A tryptophan on a β-strand, neighboured by a helix bearing a leucine and several polar side chains, marks the site that this nanobody addresses on an NADPH-dependent FMN reductase-like domain-containing protein from Pseudomonadota. All structures and binding effects here are computed estimates that await experimental confirmation.

Target sequence: MNITIILGSVRQPSLTRTLAHCLADCLLMRDASLNWVDLREQPLPIVDPDYHSHVEDNPSAAVRQFIKKIAAADGVILASPLYQGSYSGVLKNALDHLTYDAFLRKPIGLISHGSTVQKCAQPCEHLLPVVRTLYGYPLQCQVTSAKQDFASDDEGRTWKIISEEVRERCERLADEMCEFLNQKREIIG

Starting nanobody: QVQLQESGGGLVQAGGSLRLSCAASGRTFSIRSMGWFRQAPGKEREFVAAILLVDGYSYDADSVKGRFAISRDNAKNTVYLQMNSLKPEDTAVYYCAALNEMRINFSEREADYWGQGTQVTVSS

Numbering runs sequentially along each chain, without an antibody scheme. In CDR2, binder L52 rests on target W36, D55 forms a salt bridge with target R17, and Y57 lies along the helix from target H21 to L28. CDR3 follows the strand from target S33 to W36. This nanobody is the first working design, against which mutations are judged.

Applied to this binder, V54W with N105T is predicted to be highly detrimental to binding. Binder V54 in CDR2 lies against target E41, while N105 in CDR3 touches L28 and hydrogen-bonds to the backbone of A32 and L34. The variant has no reliable pose. A bulky indole may crowd the first site, or a branched threonine the second.

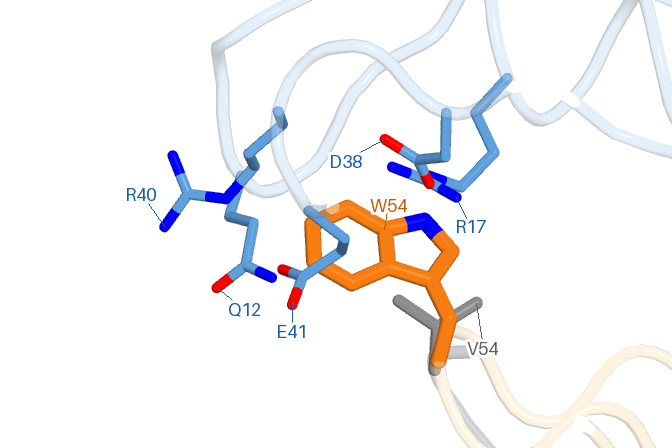
V54W overlaid on the earlier pose near target R17, D38 and E41, with the old side chain gray, the new one orange and target residues blue. In every panel, a dashed line is a polar contact in that particular model; some don't hold up in repeat predictions, and the text doesn't count them.

When introduced together, Y59N and E101A severely impair predicted binding. Binder Y59 in CDR2 covers target L28, and E101 in CDR3 only grazes N35. No dependable complex emerges, perhaps because asparagine offers the leucine little nonpolar surface, though the lost charge could also matter.

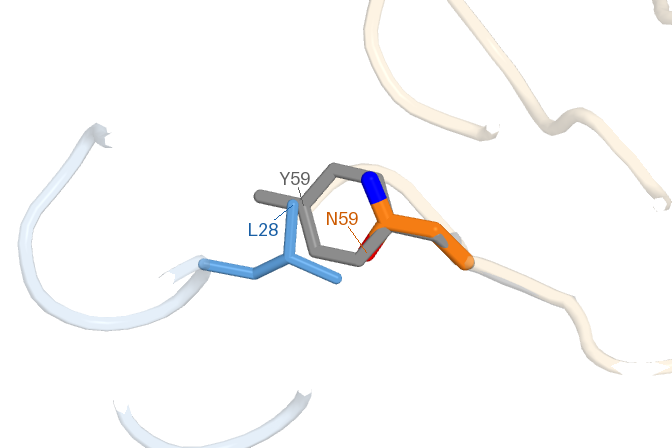
Y59N overlaid on the earlier pose beside target L28.

Here R103F with N105R sharply lowers predicted binding. Binder R103 hydrogen-bonds to target S33, which a phenylalanine side chain cannot do, and the new arginine puts a long, charged group beside target L28. Either could explain why the model cannot place the variant with confidence.

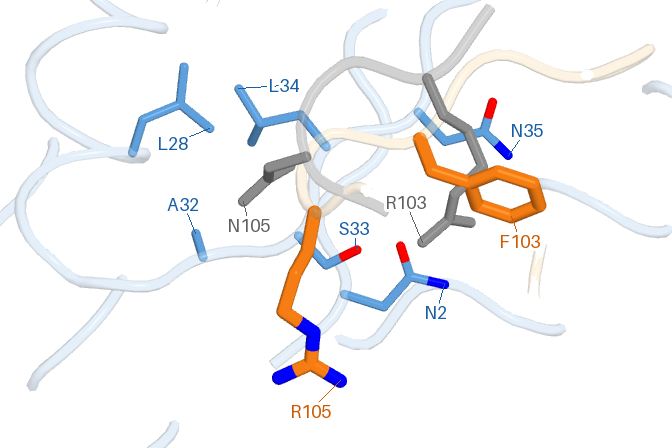
R103F and N105R overlaid on the earlier pose near target N2, L28 and A32 to N35.

In silico, the affinity of the Y59S and R103S variant falls far below that of the working design. Its pose is uncertain. The short serines probably reach neither target L28, which the tyrosine covers, nor S33, which the arginine bonds.

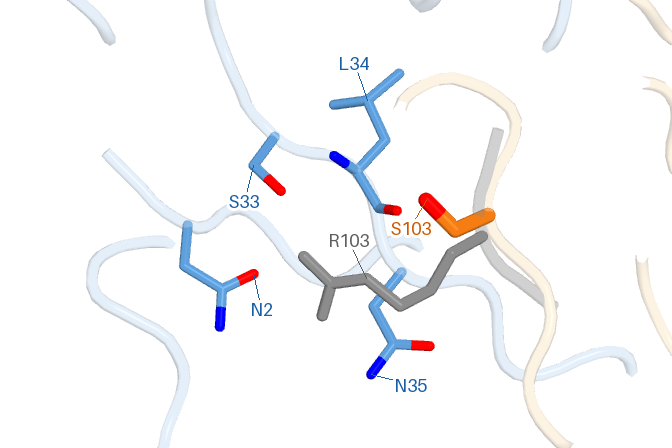
R103S overlaid on the earlier pose near target N2 and S33 to N35.

After R32K and M102A, the modelled interface is plausibly more stable. In CDR1, binder K32 reaches target Q42, where arginine has no lasting contact. A102 gives up methionine's contacts with D38 and Q42 but keeps its packing and backbone hydrogen bond with W36. Binder I104 gains a backbone bond to target L34, and R103 a bond to N2, although CDR2 loses some packing on H21 and W36. The smaller residue may let CDR3 settle along the strand, but neither mutation can be credited alone. This becomes the working design.

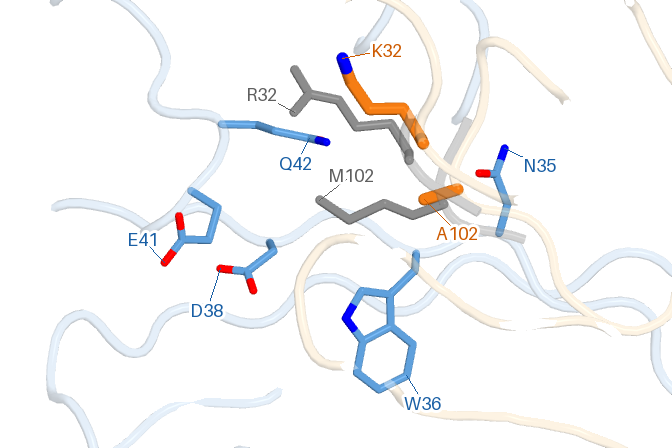
R32K and M102A near target W36, D38 and Q42.

Applied to the new working design, A102M with N105L is predicted to be detrimental to binding. Methionine regains target D38 and Q42. Leucine touches L28 and D31, but asparagine's bond to the A32 backbone disappears, as do the bonds from binder positions 103 and 105 to S33. The added packing apparently fails to compensate.

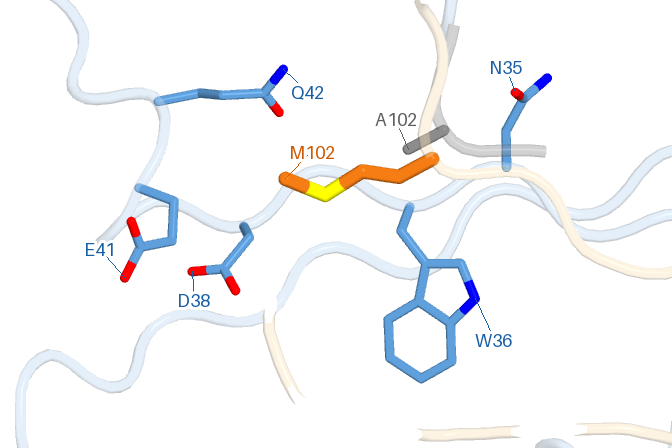
A102M near target W36, D38 and Q42.

When introduced into the working design, K32Q and I104E greatly impair predicted binding. Binder K32 touches target Q42, and I104 sits against L28 while pairing with the L34 backbone. No convincing pose remains. Placing a carboxylate against leucine is a likely cost, though the loss of lysine may contribute.

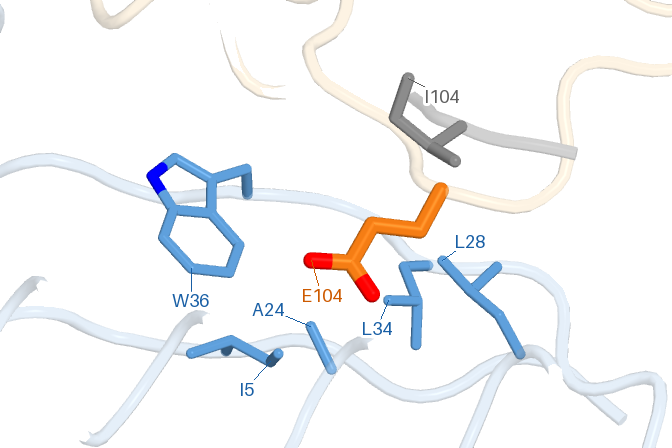
I104E overlaid on the earlier pose near target A24, L28, L34 and W36.

Here Y59S with I104E lowers predicted binding steeply. Both original side chains shelter target L28, and both replacements are polar. The lack of a settled pose is consistent with that hydrophobic cover being needed.

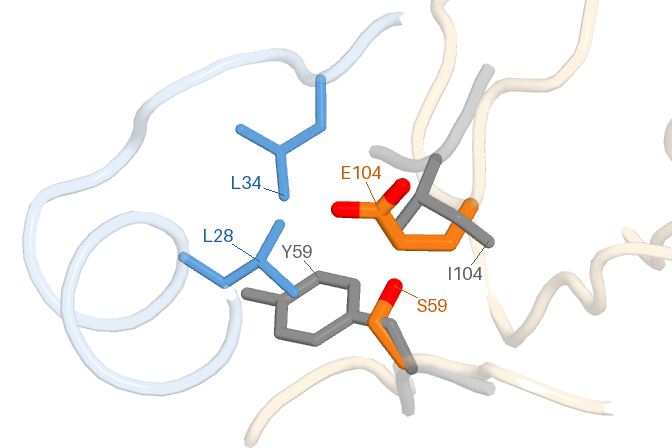
Y59S and I104E overlaid on the earlier pose beside target L28 and L34.

In silico, the affinity of the A102M and R103I variant declines greatly. The complex still forms, with methionine on target W36 and Q42. Isoleucine keeps arginine's packing on N35 but loses its hydrogen bonds to N2 and S33. This suggests that the strand's polar side chains need a polar partner, although the methionine may share the blame.

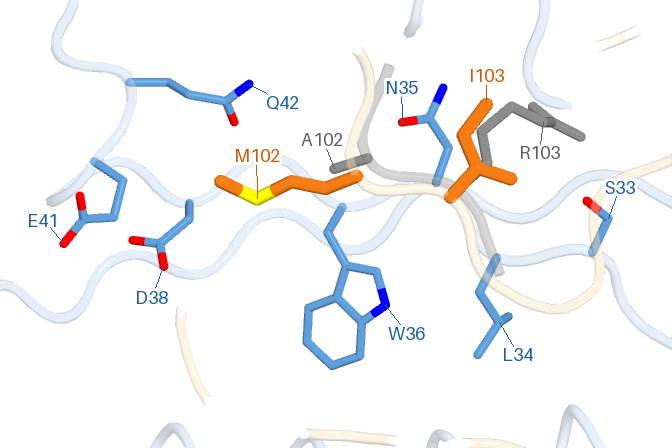
A102M and R103I near target S33 to W36 and Q42.

The interface after V54S and N105G is, in the model, plausibly more stable. Serine only brushes target D38 and E41, against which valine packs. Glycine gives up asparagine's hydrogen bonds and lightly skirts L28, A32 and S33, while binder Y57 regains W36. Lost contacts do not readily explain a gain; serine may suit the acidic surroundings, or glycine may ease the CDR3 turn. Both are carried forward.

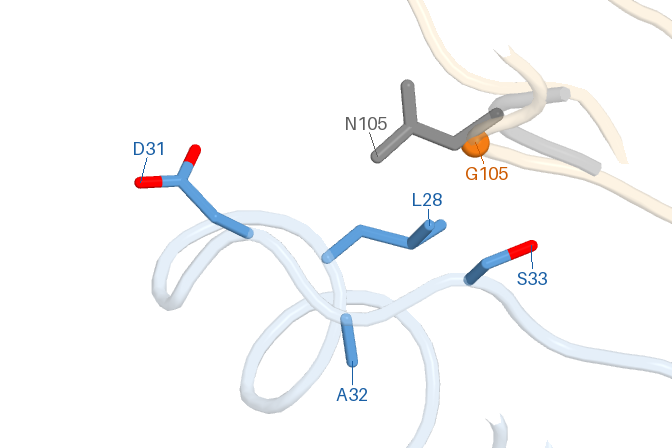
N105G near target L28, D31, A32 and S33.

Applied to this working design, A102E with I104D is predicted to be very harmful to binding. The original residues pack on target W36 and L28 and pair with the strand's backbone. The variant lacks a trustworthy pose, probably because its carboxylates face nonpolar groups, with target D38 also close to position 102.

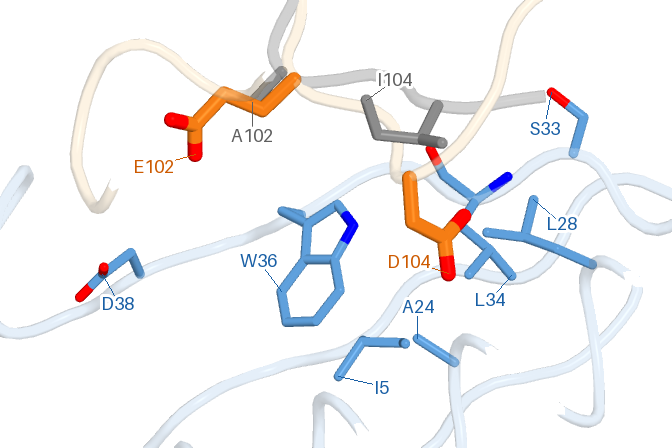
A102E and I104D overlaid on the earlier pose near target L28, L34, W36 and D38.

When introduced together, G105T and E110Y badly impair predicted binding. Binder G105 just meets target L28, A32 and S33, whereas E110 in CDR3 has no persistent target contact. The pose becomes unreliable. Threonine at 105 has now accompanied two large losses, hinting at a poor fit, but always with another mutation.

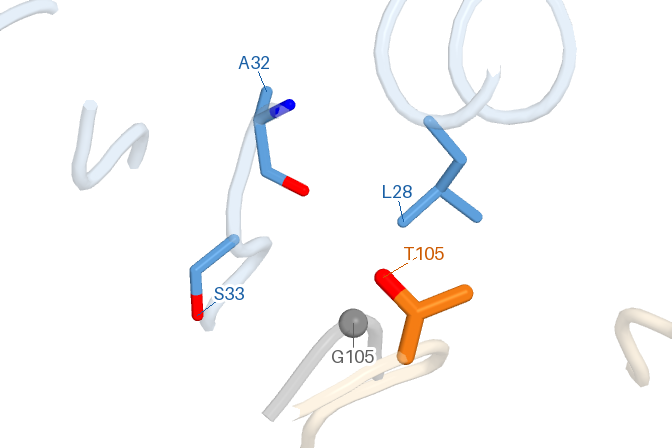
G105T overlaid on the earlier pose near target L28, A32 and S33.

Here D55E with G105Q lowers computed binding drastically. Binder D55 pairs with target R17 and hydrogen-bonds to H21, close to the like-charged D38. Glutamate keeps the charge but may overshoot this arrangement, and glutamine adds bulk at 105. With no firm pose, the cause stays open.

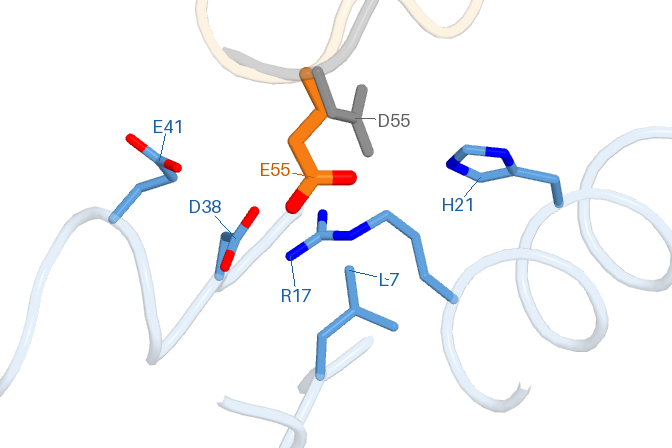
D55E overlaid on the earlier pose near target R17, H21 and D38.

In silico, the affinity of the Y59H and G105F variant drops far below that of the working design. Binder Y59 now covers target L28 and M29; histidine is smaller and more polar, while phenylalanine needs room that glycine does not. Either may account for the unresolved pose.

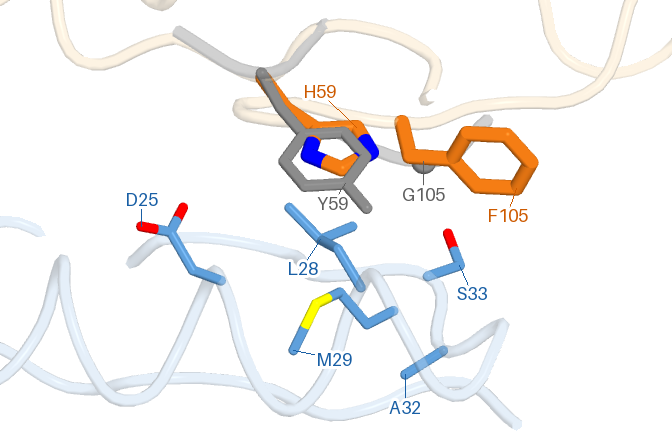
Y59H and G105F overlaid on the earlier pose near target L28, M29, A32 and S33.

The computed interface after F29D and Y59W is plausibly more stable. Binder position 29 in CDR1 has no steady target contact with either side chain. W59 keeps target L28 but leaves M29, and Y57 leaves W36. Meanwhile binder I104 extends its packing to L34 and W36, and R103 adds a hydrogen bond to N35. The broad indole may help CDR3 seat against the strand, though an indirect effect of D29 cannot be excluded. This becomes the working design.

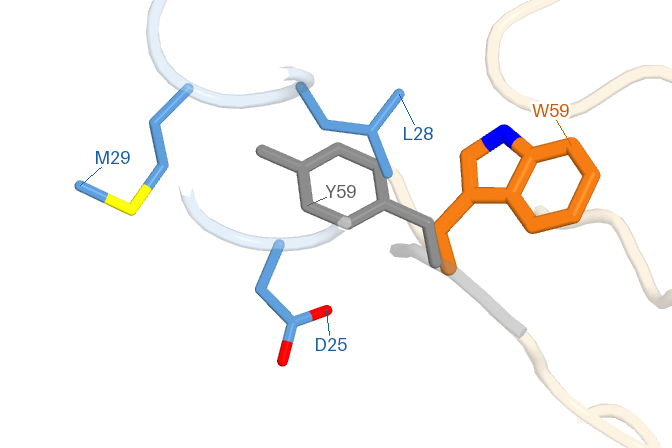
Y59W near target D25, L28 and M29.

Applied to this binder, R103S with I104F is predicted to be strongly detrimental to binding. Serine keeps the hydrogen bond to target N35 but loses N2 and S33. Phenylalanine retains L28 and the backbone bond to L34, yet no longer packs on L34 or W36. Reach at 103 and shape at 104 both seem relevant.

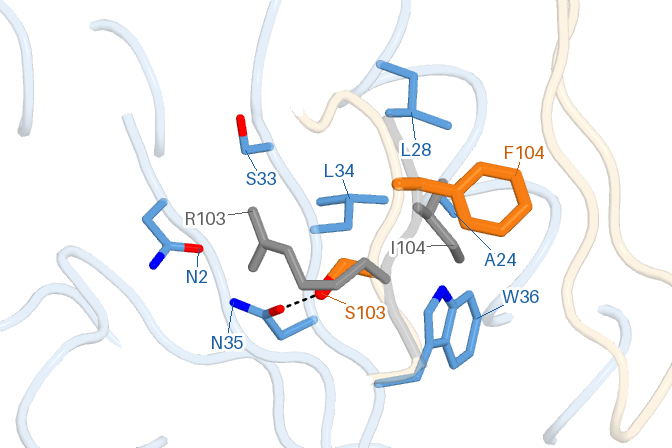
R103S and I104F near target N2, L28 and S33 to W36.

The best design carries F29D, R32K, V54S, Y59W, M102A and N105G. Its predicted binding is far better than that of the starting nanobody, and its confidently modelled interface includes a salt bridge from binder E101 to target K69.

Final sequence: QVQLQESGGGLVQAGGSLRLSCAASGRTDSIKSMGWFRQAPGKEREFVAAILLSDGYSWDADSVKGRFAISRDNAKNTVYLQMNSLKPEDTAVYYCAALNEARIGFSEREADYWGQGTQVTVSS

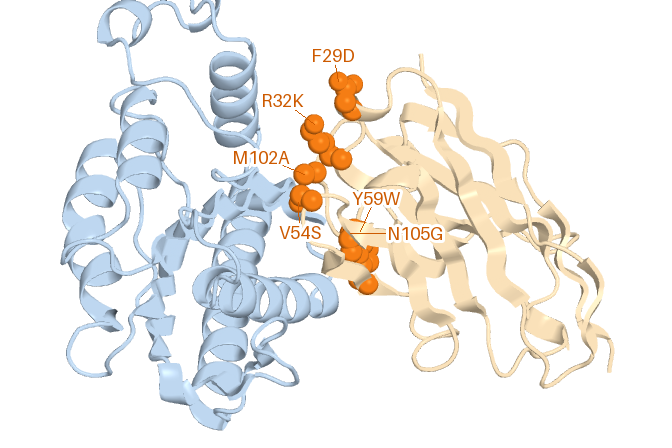
The final complex, with the target pale blue, the binder pale orange and the side chains that differ from the start as orange spheres.

The predictions favor a binder that covers target L28 and W36 with nonpolar groups while pairing its backbone with L34 and W36. Isoleucine suits binder position 104 and a large aromatic suits 59, supported by L52 and Y57, which are never varied. Around this core, the target's polar residues appear to want arginine at 103 for N2, S33 and N35, and aspartate at 55 for R17 and H21. Small residues are favored at 54, 102 and 105. The changes to avoid are acids at 102 or 104, smaller polar residues at 59, loss of the arginine at 103 and bulk at 105. Because every mutation comes with a partner, these preferences remain inferences from pairs.